# Edits to a minibinder against a PqqD family protein

The starting design is an 85-residue helical minibinder that lays a long loop across its target, a PqqD family protein from Methylomarinovum. All structures and binding effects here are computed and would need confirming by experiment.

Target sequence: MNRQQRYHIPDYVLFQQLENETVLLNLEDGYYYGLDDLGTRIWQMLKQGDSLGECLEWILENYEVSPEQAEKDLEALIRHMTEKGLIEPAGS

Starting design: SKKKYSEEGNYLGLSLREDNEPMLLELEKRFLNPLIDDFEKVKDEPGKREELEKILDPMEKLLDIMGDNAPEGRKKYEEYKKILQ

Co-folded model of the target and the binder:
């Protein structure tokens, strides 16, 4: 994991937050996605420019989880969102 | 105090849930109507053309996704385009 990596949200991704969920719509392909409360918090952190390292630290401060498991799960979420065109690397 | 992360190996909140068939009501309620509201808030303000154009772009793409199932939204979009001509 590159802990300094940051992301931005492409202009073709629409999102709305309702309570503890986020709904995402990729206007390029019409696919629709959801994030629950933890995923919503990570989405908000990425959108405001936080790095992967900052996201990981927030998870570890707020959840009872090992660093290894949190890193693995965060990497998986980032990979899935990237593959679906919901985020793009910033400054690469 | 910290929250439990998983009770049964479930990766709560870090999974991307893919909805295969969003209901048209969900698309209308969550995306189309807010875009209409955003346009309506600023349409009468002078000097806001670029902001209004940034609302129309995603609105058109959303209506294309919705197809024939949003005729009133398509009508609104066409009216808004005339405002910006």
């Amino acid at each position: 994991m590159n802990r300094q990596q940051r992301y931005h949200i492409p202009d073709y991704v629409l999102f709305q937050q309702l309570e503890n969920e986020t709904v995402l719509l990729n206007l390029e392909d019409g696919y629709y996605y959801g994030l629950d409360d933890l995923g919503t918090r990570i989405w908000q952190m990425l959108k405001q420019g936080d790095s992967l390292g900052e996201c990981l630290e927030w998870i570890l401060e707020n959840y009872e989880v090992s660093p290894e498991q949190a890193e693995k799960d965060l990497e998986a979420l980032i990979r899935h969102m990237t593959e679906k065109g919901l985020i793009e690397p910033a400054g690469s | 105090s910290k929250k439990k992360y998983s009770e049964e190996g479930n990766y709560l909140g870090l999974s991307l849930r893919e909805d295969n068939e969003p209901m048209l009501l969900e698309l209308e309620k969550r995306f189309l109507n807010p875009l209409i509201d955003d346009f309506e808030k600023v349409k009468d303000e002078p000097g806001k053309r670029e902001e209004l154009e940034k609302i129309l772009d995603p609105m058109e793409k959303l209506l294309d996704i919705m197809g024939d199932n949003a005729p009133e939204g398509r009508k609104k979009y066409e009216e808004y385009k005339k405002i910006l001509q």

In the binder's loop, Arg17 and Asp19 form backbone hydrogen bonds with a target strand at Gly34 and Tyr32. Binder Leu16 sits among target Tyr33, Leu35, His80, Met81 and Leu86. The binder's first helix lies near target Tyr63, while its second and third cover a largely hydrophobic surface around target Leu14, Leu25 and Leu27. Each round edits the working design, the best so far. Below, residues belong to the binder unless marked as the target's.

Round 1. With phenylalanine in place of Tyr5, leucine in place of Glu26 and valine in place of Leu62, the design is predicted to bind far more weakly. The Tyr5 hydrogen bond to target Asp73 may be lost with the hydroxyl, while the other two residues start with only marginal contacts. No reliable pose emerges, so the cause is open.

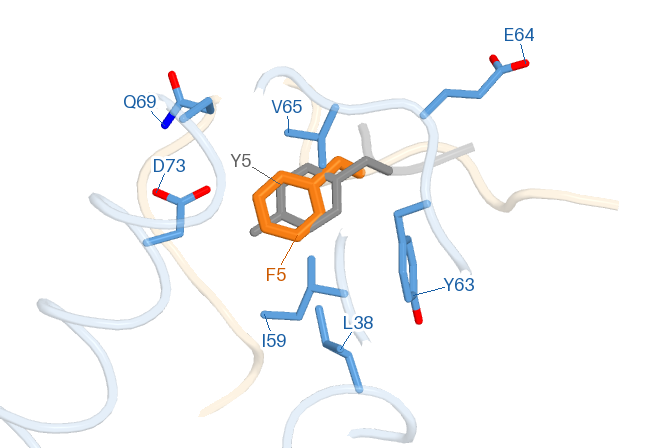
Phenylalanine (new, orange) in place of Tyr5 (old, gray), with target Leu38, Tyr63 and Asp73 (blue). These views use one predicted model apiece and draw its polar contacts as dashes; the discussion ignores those that don't recur across predictions.

Round 2. Methionine in place of Leu14, tryptophan in place of Phe31 and glycine in place of Pro58 greatly weaken predicted binding. All three original residues touch the target, with Phe31 nestled among target Leu14, Phe15, Gln16, Val23, Leu25 and Tyr32. Tryptophan may be too bulky there, although the variant cannot be placed with confidence.

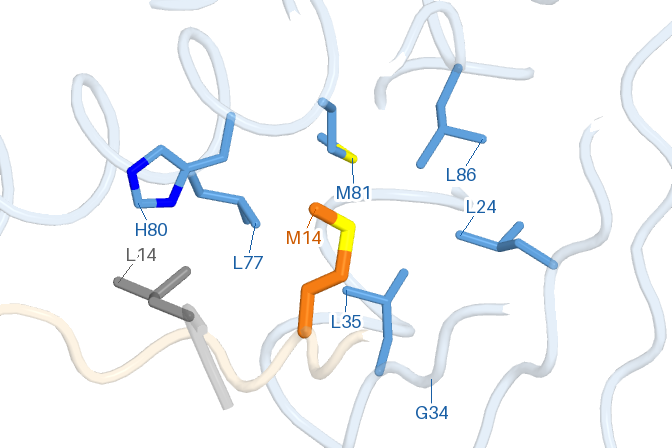
Methionine in place of Leu14, overlaid on the earlier pose with target Leu35, Leu77 and Met81.

Round 3. Phenylalanine in place of Gly13 and leucine in place of Asp19 leave predicted binding about the same. Leu19 keeps the backbone bond to target Tyr32 and extends its packing to target Tyr33 and Gly34. Position 13 loses its backbone bonds to target Asp36 and Gly39, so gain and loss may cancel.

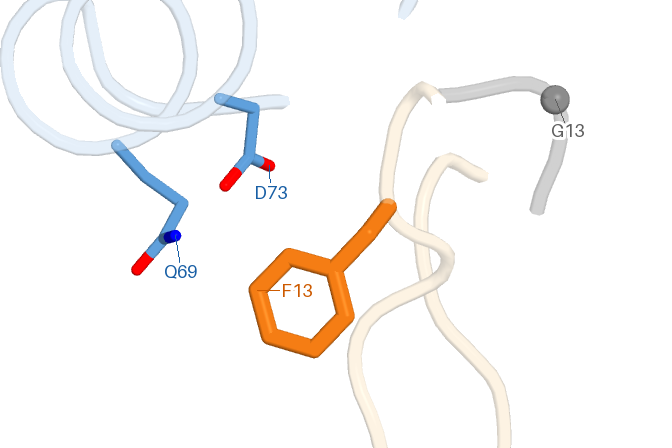
Phenylalanine in place of Gly13, compared in the new pose with target Gln69 and Asp73.

Round 4. A variant with lysine in place of Glu18, aspartate in place of Glu26 and tyrosine in place of Phe31 is predicted to bind more weakly. Reversing the charge at position 18 removes a salt bridge to target Lys84. The binder shifts, and Tyr31 hydrogen bonds to the backbone of target Phe15 but packs only against target Leu14. Either loss could contribute.

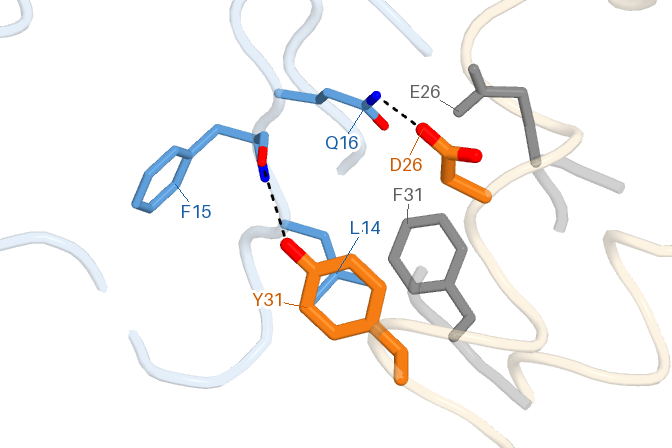
Tyrosine in place of Phe31 and aspartate in place of Glu26, in the new pose with target Leu14, Phe15 and Gln16.

Round 5. Glutamine in place of Glu18 and valine in place of Leu35 weaken predicted binding. Leu35 has no lasting contact with the target, whereas neutral glutamine cannot keep the salt bridge to target Lys84. The missing charge is a plausible cause, but the pose is uncertain and valine could also unsettle the second helix.

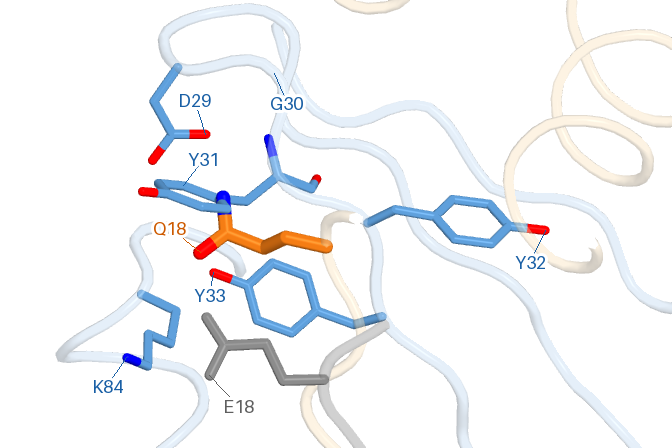
Glutamine in place of Glu18, overlaid on the earlier pose with target Tyr32, Tyr33 and Lys84.

Round 6. With methionine in place of Lys4 and glutamine in place of Leu16, the design is predicted to bind about as tightly. Polar Gln16 retains only target Tyr33 from the leucine's pocket, and Met4 makes no stable contact. The binder moves so that Arg17 meets target Tyr32 and Tyr33, which may compensate.

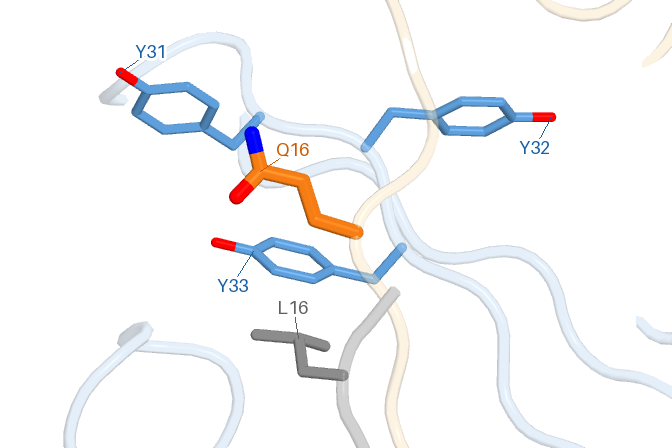
Glutamine in place of Leu16, compared in the new pose with target Tyr31, Tyr32 and Tyr33.

Round 7. Serine in place of Lys3, isoleucine in place of Gly13 and arginine in place of Glu26 give much weaker predicted binding. In the working design, Lys3 makes backbone bonds to target Asn62 and Glu64, and Gly13 to target Asp36 and Gly39. A branched side chain might distort the loop at the glycine, but there is no dependable pose to confirm this.

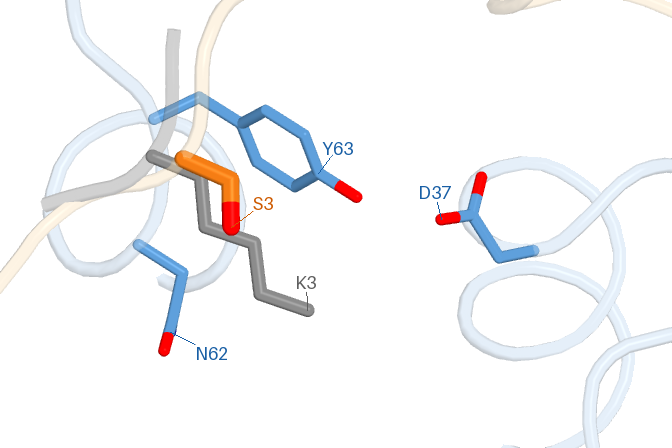
Serine in place of Lys3, with target Asp37, Asn62 and Tyr63.

Round 8. Phenylalanine in place of Tyr11, glutamate in place of Gly13 and lysine in place of Arg17 make little difference to predicted binding. The loop changes register: Phe11 takes the pocket used by Leu16, Glu13 pairs with target Lys84, and position 17 leaves the strand. The same target sites thus receive a hydrophobic group and an acid from new positions, which may explain the even result.

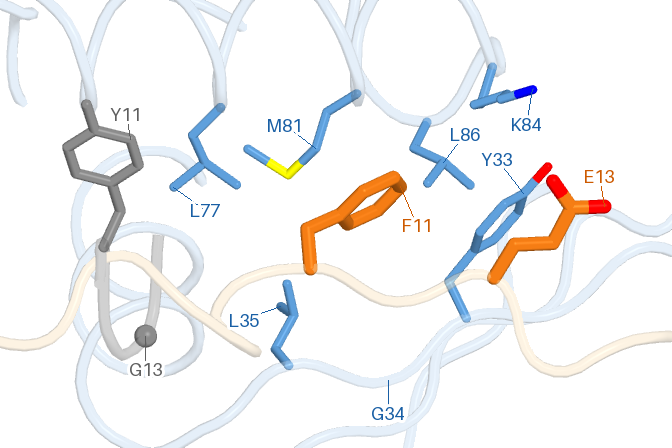
Phenylalanine in place of Tyr11 and glutamate in place of Gly13, in the new pose with target Tyr33, Met81 and Lys84.

Round 9. With glutamine in place of Asp19, tryptophan in place of Phe31 and valine in place of Leu62, the design is predicted to bind far more weakly. It finds no well-defined pose. Tryptophan could crowd target Val23 and Leu25, but the other edits, beside target Tyr32 and Leu27, cannot be ruled out.

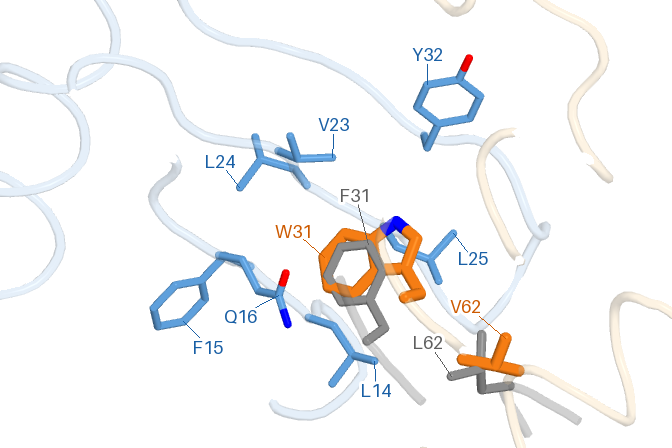
Tryptophan in place of Phe31 and valine in place of Leu62, with target Leu14, Val23 and Leu25.

Round 10. Alanine in place of Gly13 and leucine in place of Phe31 sharply weaken predicted binding. Leucine is hydrophobic but may fill the site around target Val23 and Leu25 less well than a flat ring, and alanine may restrict the loop. The pose is too uncertain to separate these effects.

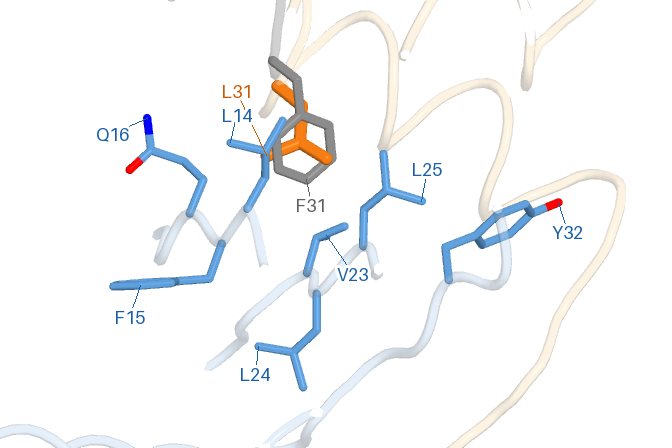
Leucine in place of Phe31, with target Leu14, Val23, Leu25 and Tyr32.

Round 11. A variant with phenylalanine in place of both Lys2 and Lys4, and histidine in place of Leu16, is predicted to bind about as tightly. The binder repositions, with His16 out of the pocket and the Lys3 backbone bonds gone. Phe2 and Phe4 reach target Leu38 and Leu77 respectively, perhaps replacing the lost hydrophobic contact.

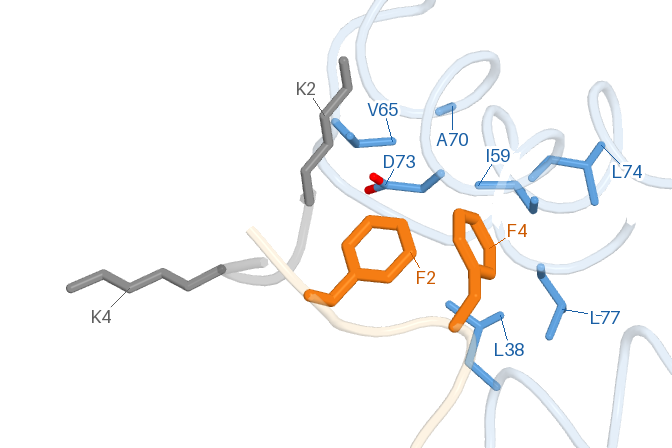
Phenylalanine in place of Lys2 and Lys4, in the new pose with target Leu38, Val65 and Leu77.

Round 12. Alanine in place of Ser15 and aspartate in place of Glu18 lead to weaker predicted binding. Position 15 only grazes the target in either form. Asp18 keeps the negative charge but loses contact with target Tyr33 and Lys84, suggesting that the length of glutamate matters too.

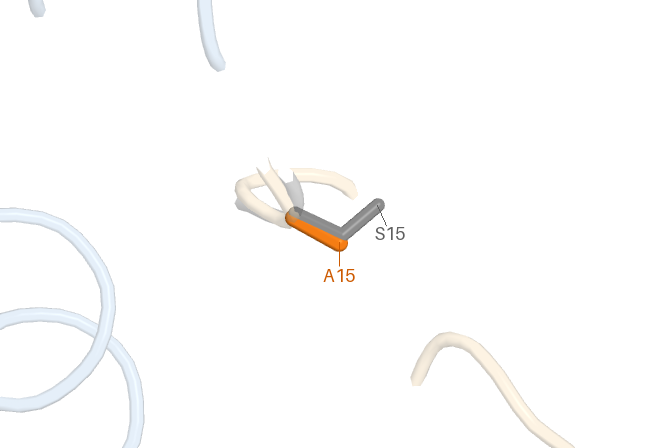
Alanine in place of Ser15, with no target residue near enough to draw.

Round 13. With glutamine in place of Leu16 and phenylalanine in place of Leu62, predicted binding is far weaker, and no trustworthy pose results. Since Gln16 is tolerated in round 6, suspicion falls on Phe62 or the combination. Leu62 only brushes target Leu25 and Leu27, so its role may lie in the binder's own packing.

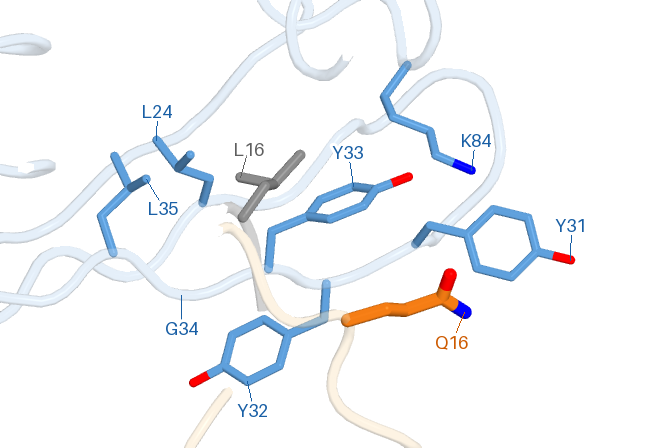
Glutamine in place of Leu16, overlaid on the earlier pose with target Tyr33, Leu35 and Lys84.

Round 14. With proline in place of Lys2 and phenylalanine in place of Tyr5, the variant is predicted to bind more tightly and becomes the working design. Both positions let go of the region around target Tyr63, and Lys3 loses its backbone bonds. Tyr11 instead packs against target Val65 and Gln69 and bonds through its backbone to target Asp73. This exchange may help, but the contacts do not clearly explain the gain.

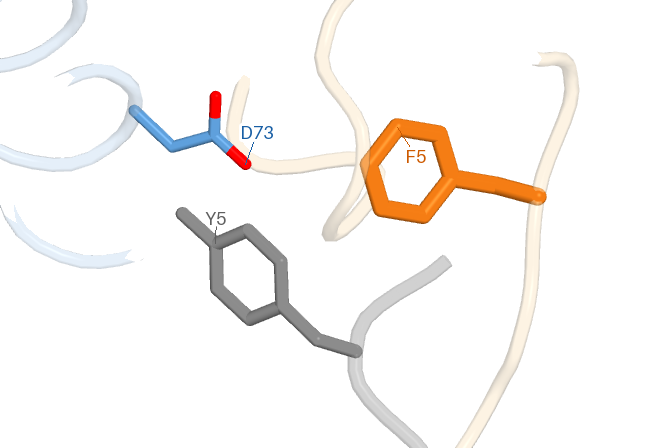
Phenylalanine in place of Tyr5, compared in the new pose with target Asp73.

Round 15. Leucine in place of both Asp19 and Arg30 leaves predicted binding essentially unchanged. Leu19 again spreads over target Tyr32, Tyr33 and Gly34. Position 30 keeps target Leu18 but loses target Val23, and Arg17 loses a salt bridge to target Glu21, possibly offsetting the added packing.

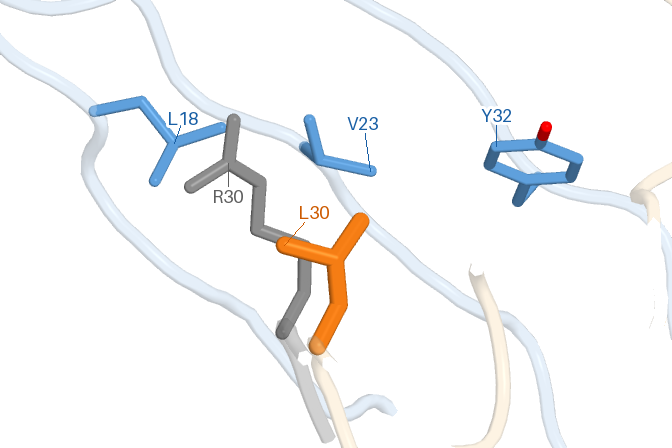
Leucine in place of Arg30, with target Leu18, Val23 and Tyr32.

Round 16. With tyrosine in place of Phe5, leucine in place of Asp19 and proline in place of Leu24, the design is predicted to bind far more tightly. All three edits enter the working design. Leu19 adds packing against target Tyr33, Pro24 skims target Tyr32, and the restored Tyr5 has no persistent contact. Nearby, the Glu21 backbone bonds to target Tyr32, Met23 meets target Leu25 and Leu27 meets target Val23, while Tyr11 loses its recent contacts. Proline may stiffen the loop in a suitable shape, although no edit is tested alone.

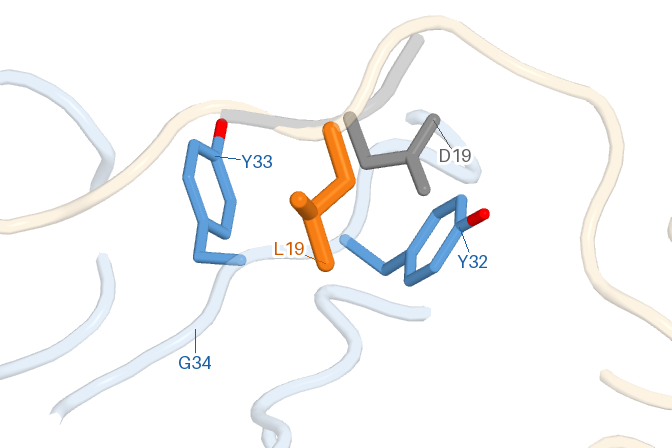
Leucine in place of Asp19, with target Tyr32, Tyr33 and Gly34.

Round 17. Serine in place of Asn10 and asparagine in place of Leu27 make predicted binding much weaker. Position 10 stays at the fringe of target Asp73, but Asn27 gives up the packing against target Val23 and Tyr32, and Glu21 and Arg30 also lose contacts. A polar amide probably suits this hydrophobic patch poorly.

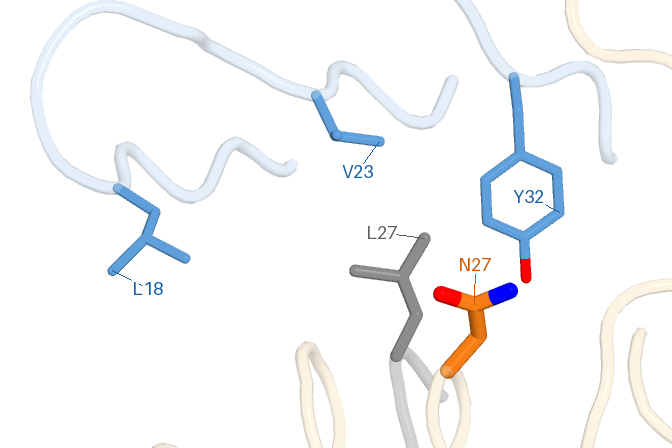
Asparagine in place of Leu27, with target Leu18, Val23 and Tyr32.

Round 18. A variant with glutamine in place of Leu16, tyrosine in place of Leu27 and methionine in place of Lys61 is predicted to bind far more weakly. The edits replace two packed leucines and remove the charge that pairs with target Glu28. Without a reliable pose, their separate effects are unknown.

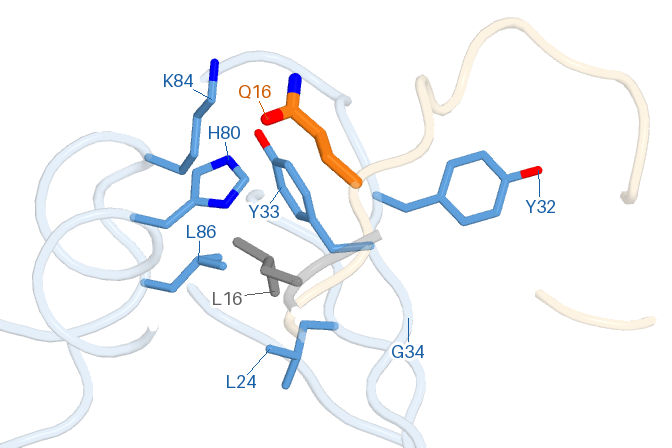
Glutamine in place of Leu16, overlaid on the earlier pose with target Tyr33, His80 and Leu86.

The best design overall comes from round 16. It has a confidently modelled interface and is predicted to bind far more tightly than the start. It carries proline in place of Lys2, leucine in place of Asp19 and proline in place of Leu24.

Final design: SPKKYSEEGNYLGLSLRELNEPMPLELEKRFLNPLIDDFEKVKDEPGKREELEKILDPMEKLLDIMGDNAPEGRKKYEEYKKILQ

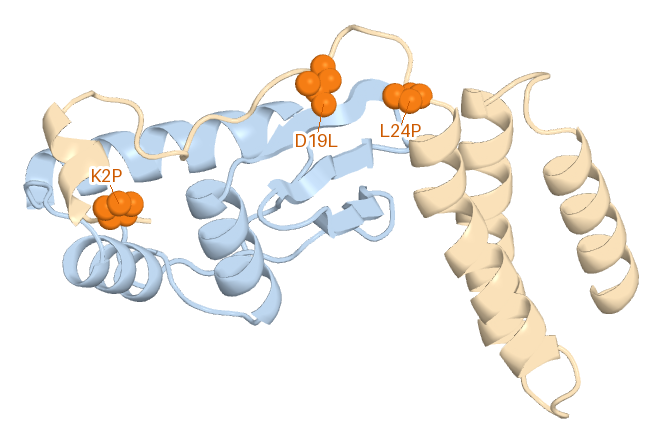
The final complex, with the target pale blue, the binder pale orange and side chains that differ from the start as orange spheres.

For this target, the predictions favor a loop that pairs its backbone with target Tyr32 and Gly34, flanked by hydrophobic packing. In the final model, Leu12 and Leu14 lie against target Leu38, and Leu16 fills the pocket by target Met81. Variants that replace Leu16 hold level only when the binder shifts. Leu19 and Pro24 are favored in combination, with Met23, Leu27 and Phe31 covering the surface around target Val23 and Leu25. Position 18 appears to need the charge and reach of glutamate to pair with target Lys84.

The predictions disfavor a shorter, neutral or positive residue at 18, asparagine or tyrosine at 27, and larger, smaller or more polar replacements for Phe31. They also favor keeping Leu62. Because every round combines edits, each of these preferences remains an inference.